Researcher: Which surface of the target, shikimate kinase from Mycobacteriales, does this 68-residue minibinder cover?

The target sequence is: MGAVGFAPLCVFVGLPGSGKTTAGKRLSRALQLPFLDTDQVIEEQYGKSCGEVFAELGESAFREIEEDVVAECLAHHEGILALGGGAVLSSRTRTLLAEVPVIFLDISAAEGIRRTADTSTRPVLAAKDPAEHYRQLRRIRRPYYQEVADLTIRPEHRKPLDVIDGICAFLGRARLTADVDDD

The starting binder is: MRRLSFREFFAIMKRAARSPMGDEELERFLRSTLEEYLESMGPSADPEIRRELEELIRKLLEKRRRRR

Predicted structure:
């Protein structure tokens, strides 16, 4: 019990386009705590994007790397942590998340499709129906996000400050800065 | 009156959910612990906070029932 401390204040999960990074950085500013994203840790370790690492190693090897990175971050990162969208597919990761406050940013399929349309267009990936691909991804993963979440937020049509205030209230924390509105 | 931090409250809730308590006893404990936590926050806790923490309790109880 005392030997297995989890360092983060909270962990964000959710699909691509849910706003994990944006919300995490805003909360980081509001509470003056550092922000870390497990996808960024993997990219720094390999010197290339997560998409490239995934393509080179295949899904199984990528998920093993991701599991280890997540475990390391949960052990040592004293701040706000965001997980890559597929991290919850690992049962090991889901077990570790039971001990830390997890925030699920739950957006509709329509909103997620809209938000990722401009940033996810690669010629080879755009040959099929990207909207249907997103809906399938959501169907597969959303039960896992729901399983691990301690707080679920639907950020659509909500002001960023209201989202941050709700999270702070849940965590029993007061904002340390009044000025966390959009950069 | 004892002051509970959120982290203490969260740990107590999670530990109780893993305990051998019966389901009725567990629910009473979780709800009593929530009231103690909200009381320590001041005279009128934000209704949104109570709603979200009551939902956490429901999730913990639901997970317990699925393991039976």
């Amino acid at each position: 019990m005392g030997a297995v401390g989890f360092a983060p204040l909270c962990v964000f999960v959710g699909l691509p386009g849910s706003g994990k990074t944006t919300a995490g950085k805003r909360l980081s500013r509001a509470l003056q705590l550092p922000f870390l994203d497990t996808d960024q840790v993997i990219e720094e370790q390999y010197g290339k994007s997560c998409g490239e690492v995934f393509a080179e190693l295949g899904e199984s090897a990528f998920r093993e790397i991701e599991e280890d990175v997540v475990a390391e971050c949960l052990a040592h990162h004293e701040g706000i942590l965001a997980l890559g969208g597929g991290a919850v597919l690992s049962s090991r990761t889901r077990t570790l998340l039971a001990e830390v406050p997890v925030i699920f940013l739950d957006i509709s399929a329509a909103e997620g499709i809209r938000r990722t349309a401009d940033t996810s267009t690669r010629p080879v990936l755009a040959a099929k129906d990207p909207a249907e691909h997103y809906r399938q991804l959501r169907r597969i993963r959303r039960p896992y996000y729901q399983e691990v979440a301690d707080l679920t937020i639907r950020p659509e049509h909500r002001k960023p400050l209201d989202v941050i205030d709700g999270i702070c209230a849940f965590l029993g924390r007061a904002r340390l800065t009044a000025d966390v509105d959009d950069d | 009156m004892r002051r509970l931090s959120f982290r203490e409250f969260f740990a107590i809730m999670k530990r109780a959910a893993r305990s051998p308590m019966g389901d009725e006893e567990l629910e009473r404990f979780l709800r009593s612990t929530l009231e103690e936590y909200l009381e320590s926050m001041g005279p009128s806790a934000d209704p949104e906070i109570r709603r979200e923490l009551e939902e956490l309790i429901r999730k913990l109880l639901e997970k317990r029932r699925r393991r039976r």

Modeller: Its first and third helices cover a patch of loops, helices and strand that includes the target's Pro101, Asp150 and Phe170, offering nonpolar surface, acidic side chains and exposed backbone. Every structure and binding effect here is predicted, and none is measured.

Researcher: What happens on changing the binder's arginine 15 to proline?

Modeller: Predicted affinity falls sharply. Arg15 has no lasting contact with the target, yet with proline the binder cannot be placed reliably. Proline lacks a backbone amide hydrogen and probably disrupts the first helix.

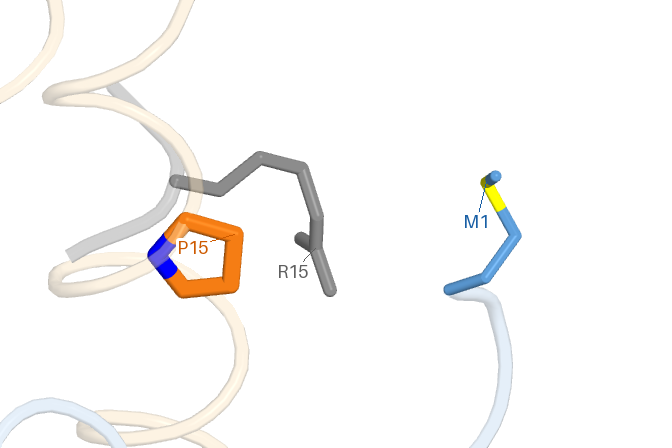
Arginine 15 to proline, with the old side chain in gray, the new one in orange and the target's Met1 in blue. Dashes in these pictures mark polar contacts in a single prediction; the text counts only contacts that most of the models share.

Researcher: And tyrosine 37 to phenylalanine, in the second helix?

Modeller: This is computed to be strongly unfavorable. Tyr37 only grazes the target's Gly172, but removing its hydroxyl leaves the binding mode uncertain. That slight contact does not explain so large an effect.

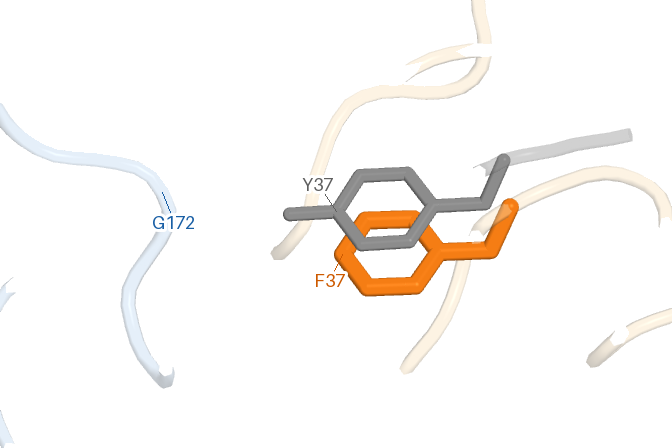
Tyrosine 37 to phenylalanine, with the target's Gly172.

Researcher: How about lysine 14 to leucine, in the first helix?

Modeller: It is expected to reduce affinity greatly. Lys14 forms a salt bridge with the target's Asp150 and a hydrogen bond to the backbone of its Ala98. Leucine's side chain can do neither, which may be why no dependable arrangement emerges.

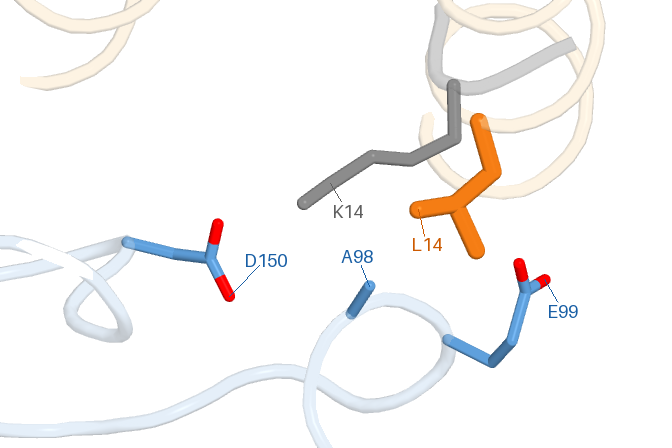
Lysine 14 to leucine, overlaid on the parent's pose, with the target's Ala98, Glu99 and Asp150.

Researcher: Suppose lysine 14 to leucine comes with leucine 56 to phenylalanine?

Modeller: That candidate also ranks far lower than the parent sequence. Leu56, in the third helix, rests against the target's Asp150, so both replacements alter that residue's partners. The binder's placement is again unresolved. Losing Lys14 could account for this, leaving phenylalanine's own effect unknown.

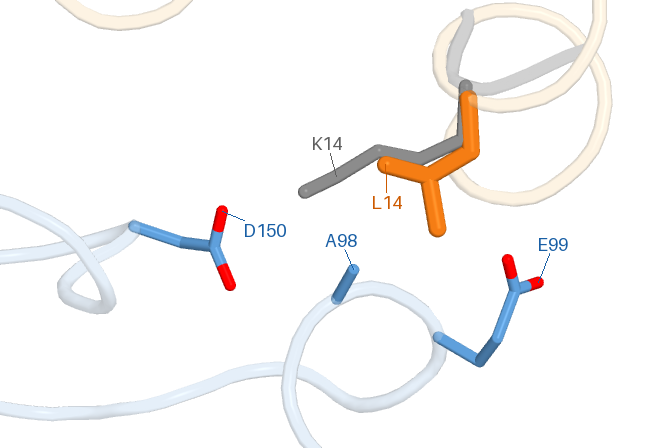
Lysine 14 to leucine in the double replacement, overlaid on the parent's pose, with the target's Ala98, Glu99 and Asp150.

Researcher: What does arginine 7 to leucine do?

Modeller: It is expected to hurt badly. From the first helix, Arg7 hydrogen-bonds to the target's backbone at Phe6 and Pro8. With leucine there is no convincing fit, suggesting that this loop needs a long hydrogen-bond donor.

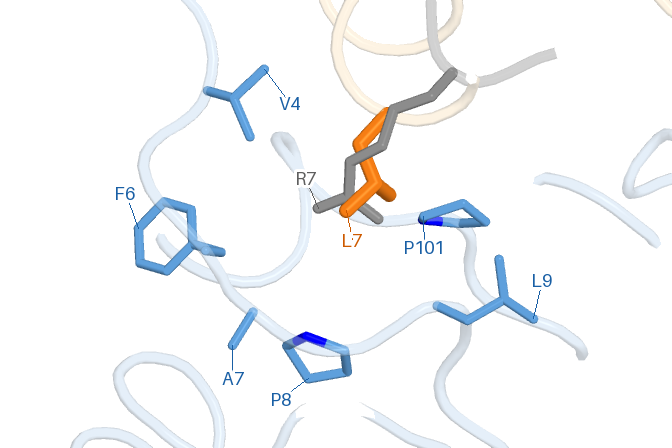
Arginine 7 to leucine, with target residues including Phe6, Ala7 and Pro8.

Researcher: And the binder's own phenylalanine 6 to tryptophan?

Modeller: Predicted affinity falls, so the starting design remains the parent sequence. The phenylalanine nestles among the target's Pro101, Phe170 and Leu171. Tryptophan may be too bulky there, though the modelled complex is too uncertain to show its contacts.

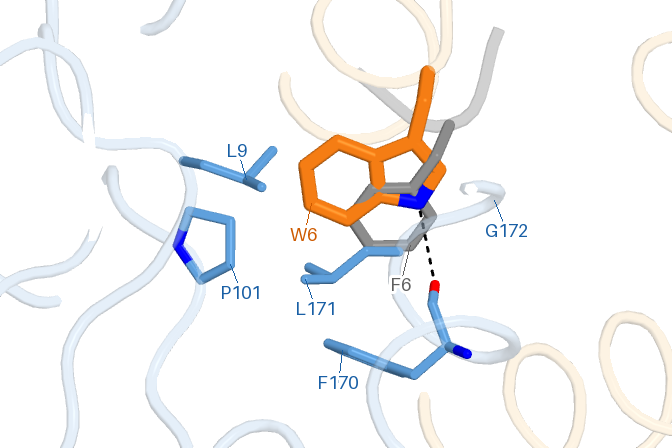
Phenylalanine 6 to tryptophan, with target residues including Pro101, Phe170 and Leu171.

Researcher: What about leucine 53 to tyrosine, in the third helix?

Modeller: Predicted affinity rises substantially, and this candidate becomes the parent sequence. Leu53 lies against the target's Phe170. Tyrosine keeps that contact and adds hydrogen bonds to the backbone of the target's Ala169 and Phe170. A ring tipped with a hydroxyl seems to suit this spot, where an aromatic side chain adjoins accessible backbone.

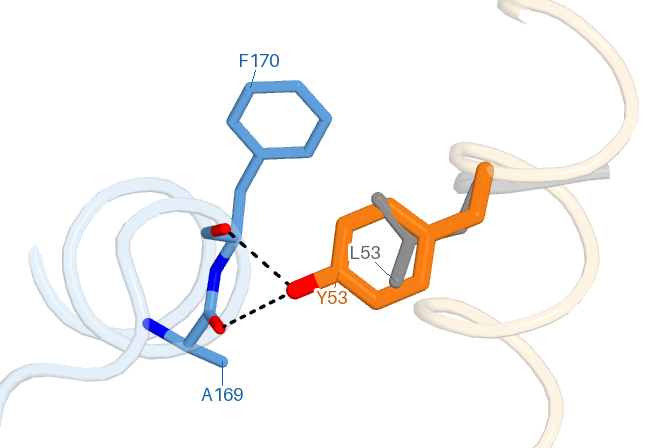
Leucine 53 to tyrosine, with the target's Ala169 and Phe170.

Researcher: How does phenylalanine 10 to leucine fare together with tyrosine 53 to leucine?

Modeller: The pair is computed to be highly unfavorable. Reverting position 53 removes the hydrogen-bonding hydroxyl, while the first helix loses a ring that covers the target's Val100, Pro101 and Asp150. The binder has no trustworthy placement. Since the starting design finds one with Leu53, losing Phe10 probably contributes.

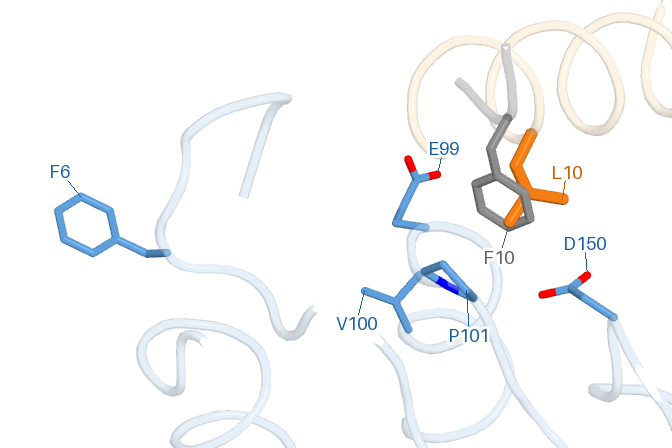
Phenylalanine 10 to leucine, with target residues including Val100, Pro101 and Asp150.

Researcher: And arginine 18 to asparagine?

Modeller: Predicted affinity is essentially unchanged, and the parent sequence stays. Arg18, in the first helix, forms a salt bridge with the target's Glu99, whereas asparagine holds no persistent contact. That bridge apparently adds little, perhaps because water competes for both charges.

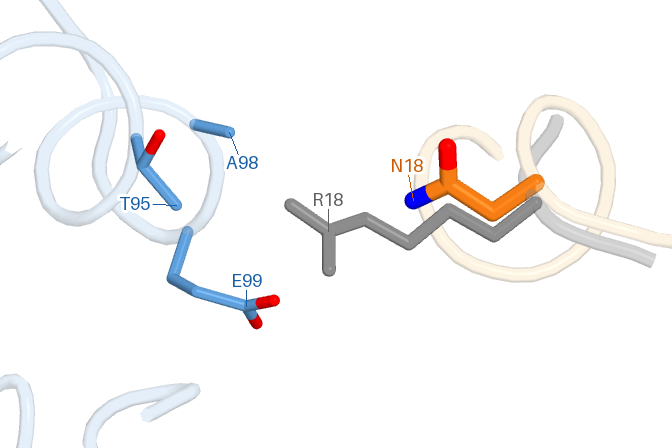
Arginine 18 to asparagine, with the target's Thr95, Ala98 and Glu99.

Researcher: What comes of arginine 7 to tryptophan?

Modeller: This candidate ranks much lower. Tryptophan touches the target's Leu9 and Pro101 but gives up arginine's hydrogen bonds to the target's Phe6 and Pro8. The binder's Lys59 also loses its bond to the backbone of the target's Ala149. As with leucine, nonpolar bulk seems a poor substitute for arginine's hold on the loop.

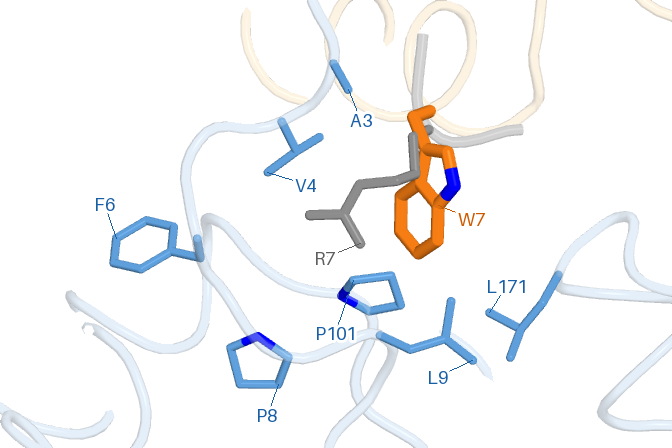
Arginine 7 to tryptophan, with target residues including Phe6, Pro8, Leu9 and Pro101.

Researcher: And tyrosine 53 to alanine?

Modeller: The replacement is expected to reduce affinity severely. Alanine keeps none of tyrosine's contacts with the target's Ala169 and Phe170, and the binder shifts. Its Glu52 now meets the target's Ala169 and its Lys63 bonds to the target's Ala149, but its Lys59 loses the target backbone at Gln146 and Ala149. Tyr53 thus appears to position the third helix.

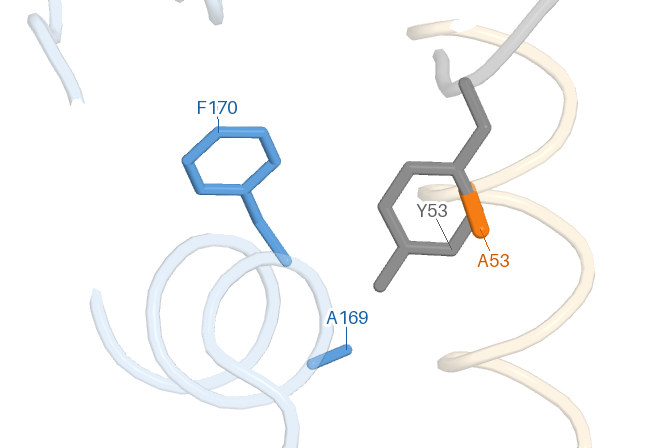
Tyrosine 53 to alanine, with the target's Ala169 and Phe170.

Researcher: What about glutamate 48 to leucine?

Modeller: It ranks about level with the parent sequence and is not kept. Neither side chain engages the target consistently from this third-helix position, which probably explains the indifference.

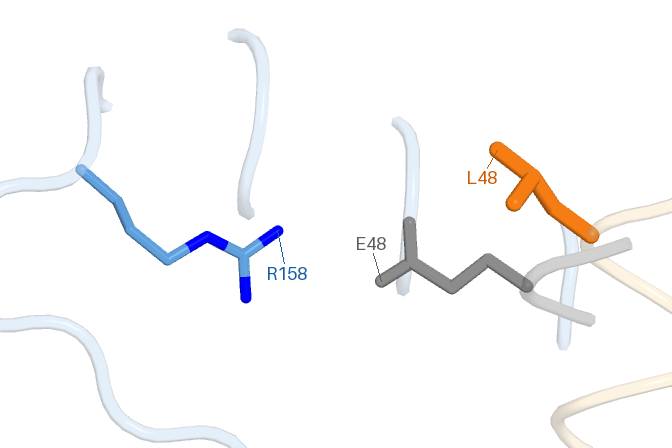
Glutamate 48 to leucine, with the target's Arg158.

Researcher: And glutamate 52 to leucine, one turn along?

Modeller: That is expected to enhance affinity, and it is carried forward. Glu52 lies against the target's Leu151 and Phe170. Leucine touches only Phe170, which in turn loses contact with the binder's Phe6. Added contacts therefore cannot explain the gain; a nonpolar side chain may simply suit these surroundings better than a charged one.

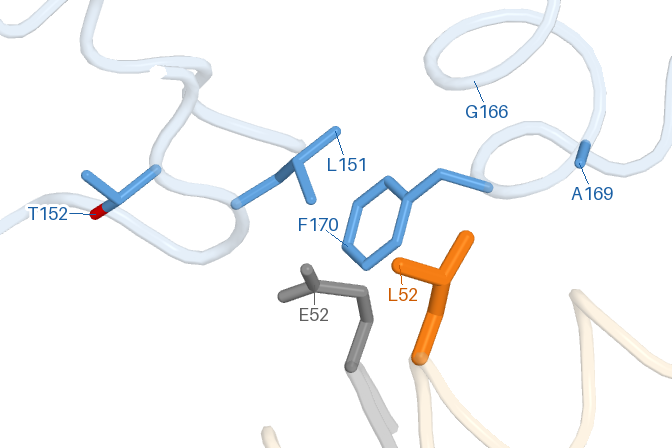
Glutamate 52 to leucine, with target residues including Leu151, Gly166 and Phe170.

Researcher: What happens with isoleucine 49 to alanine plus leucine 56 to tryptophan?

Modeller: Together they are expected to help, and both enter the parent sequence. Ala49 still touches the target's Ala169, as isoleucine does. Trp56 keeps leucine's contact with the target's Asp150, adds a hydrogen bond to it and reaches the target's Phe170. Elsewhere, the binder's Phe6 regains that same phenylalanine, its Leu52 meets the target's Gly166, and its Lys59 hydrogen-bonds to the target's Thr152. Tryptophan's broad ring and NH group plausibly suit a site both aromatic and acidic, but neither replacement appears alone, so the credit belongs to the pair.

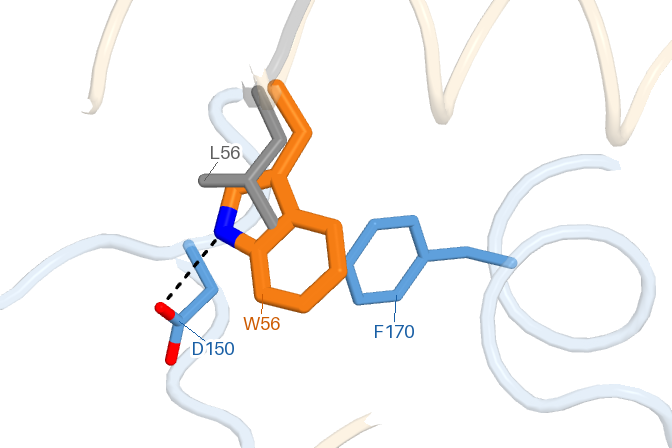
Leucine 56 to tryptophan, with the target's Asp150 and Phe170.

Researcher: How about proline 43 to arginine?

Modeller: It is computed to be roughly neutral, so the parent sequence stands. Position 43 lies in a binder loop, where neither residue makes sustained contact with the target.

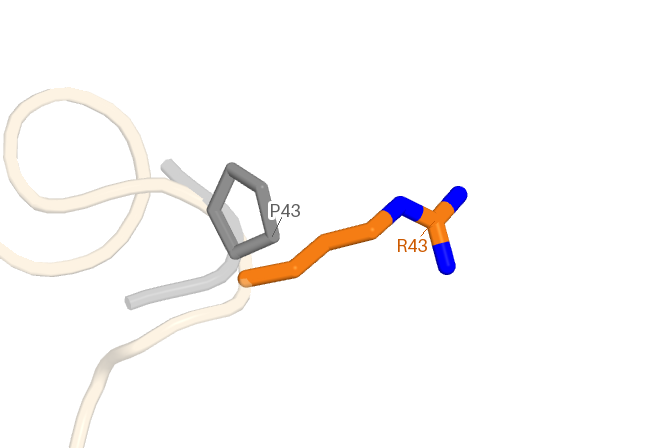
Proline 43 to arginine, with no target residue near enough to draw.

Researcher: Which design ranks highest overall?

Modeller: The one combining leucine 53 to tyrosine, glutamate 52 to leucine, isoleucine 49 to alanine and leucine 56 to tryptophan. It ranks far higher than the start, and its interface is predicted with confidence.

Its sequence is: MRRLSFREFFAIMKRAARSPMGDEELERFLRSTLEEYLESMGPSADPEARRLYEEWIRKLLEKRRRRR

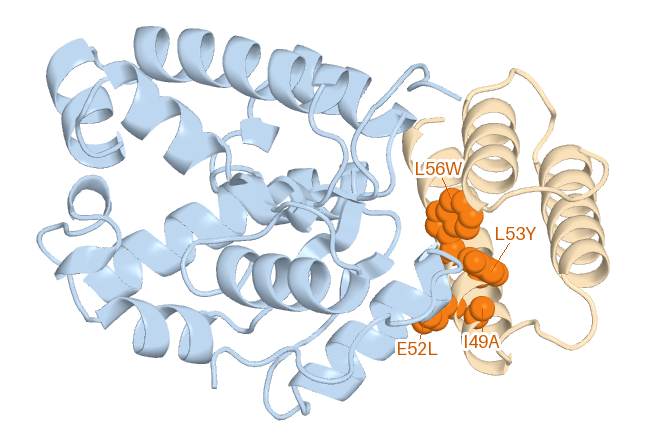
The whole final complex, with the target in pale blue, the binder in pale orange and the side chains that differ from the start as orange spheres.

Researcher: So what does this target want from a binder?

Modeller: The predictions favor nonpolar cover around the target's Pro101 and Phe170, combined with polar bonds to its Asp150 and exposed backbone. On the binder's first helix, that means phenylalanines at 6 and 10, arginine at 7 for the target's loop backbone, and lysine at 14 for the salt bridge to Asp150.

On the third helix, they favor rings that also donate hydrogen bonds: tyrosine at 53 for the target's Phe170 and its backbone, and tryptophan at 56, accompanied by alanine at 49, spanning the target's Asp150 and Phe170. Leucine is preferred to glutamate at 52. The binder's Lys59 and Lys63 supply further hydrogen bonds, though no candidate tests them directly, while positions 18, 43 and 48 tolerate the replacements tried.

The predictions argue against hydrophobic replacements at binder positions 7 and 14, tryptophan at 6, smaller side chains at 53 and probably 10, proline within the first helix, and removing the hydroxyl of Tyr37.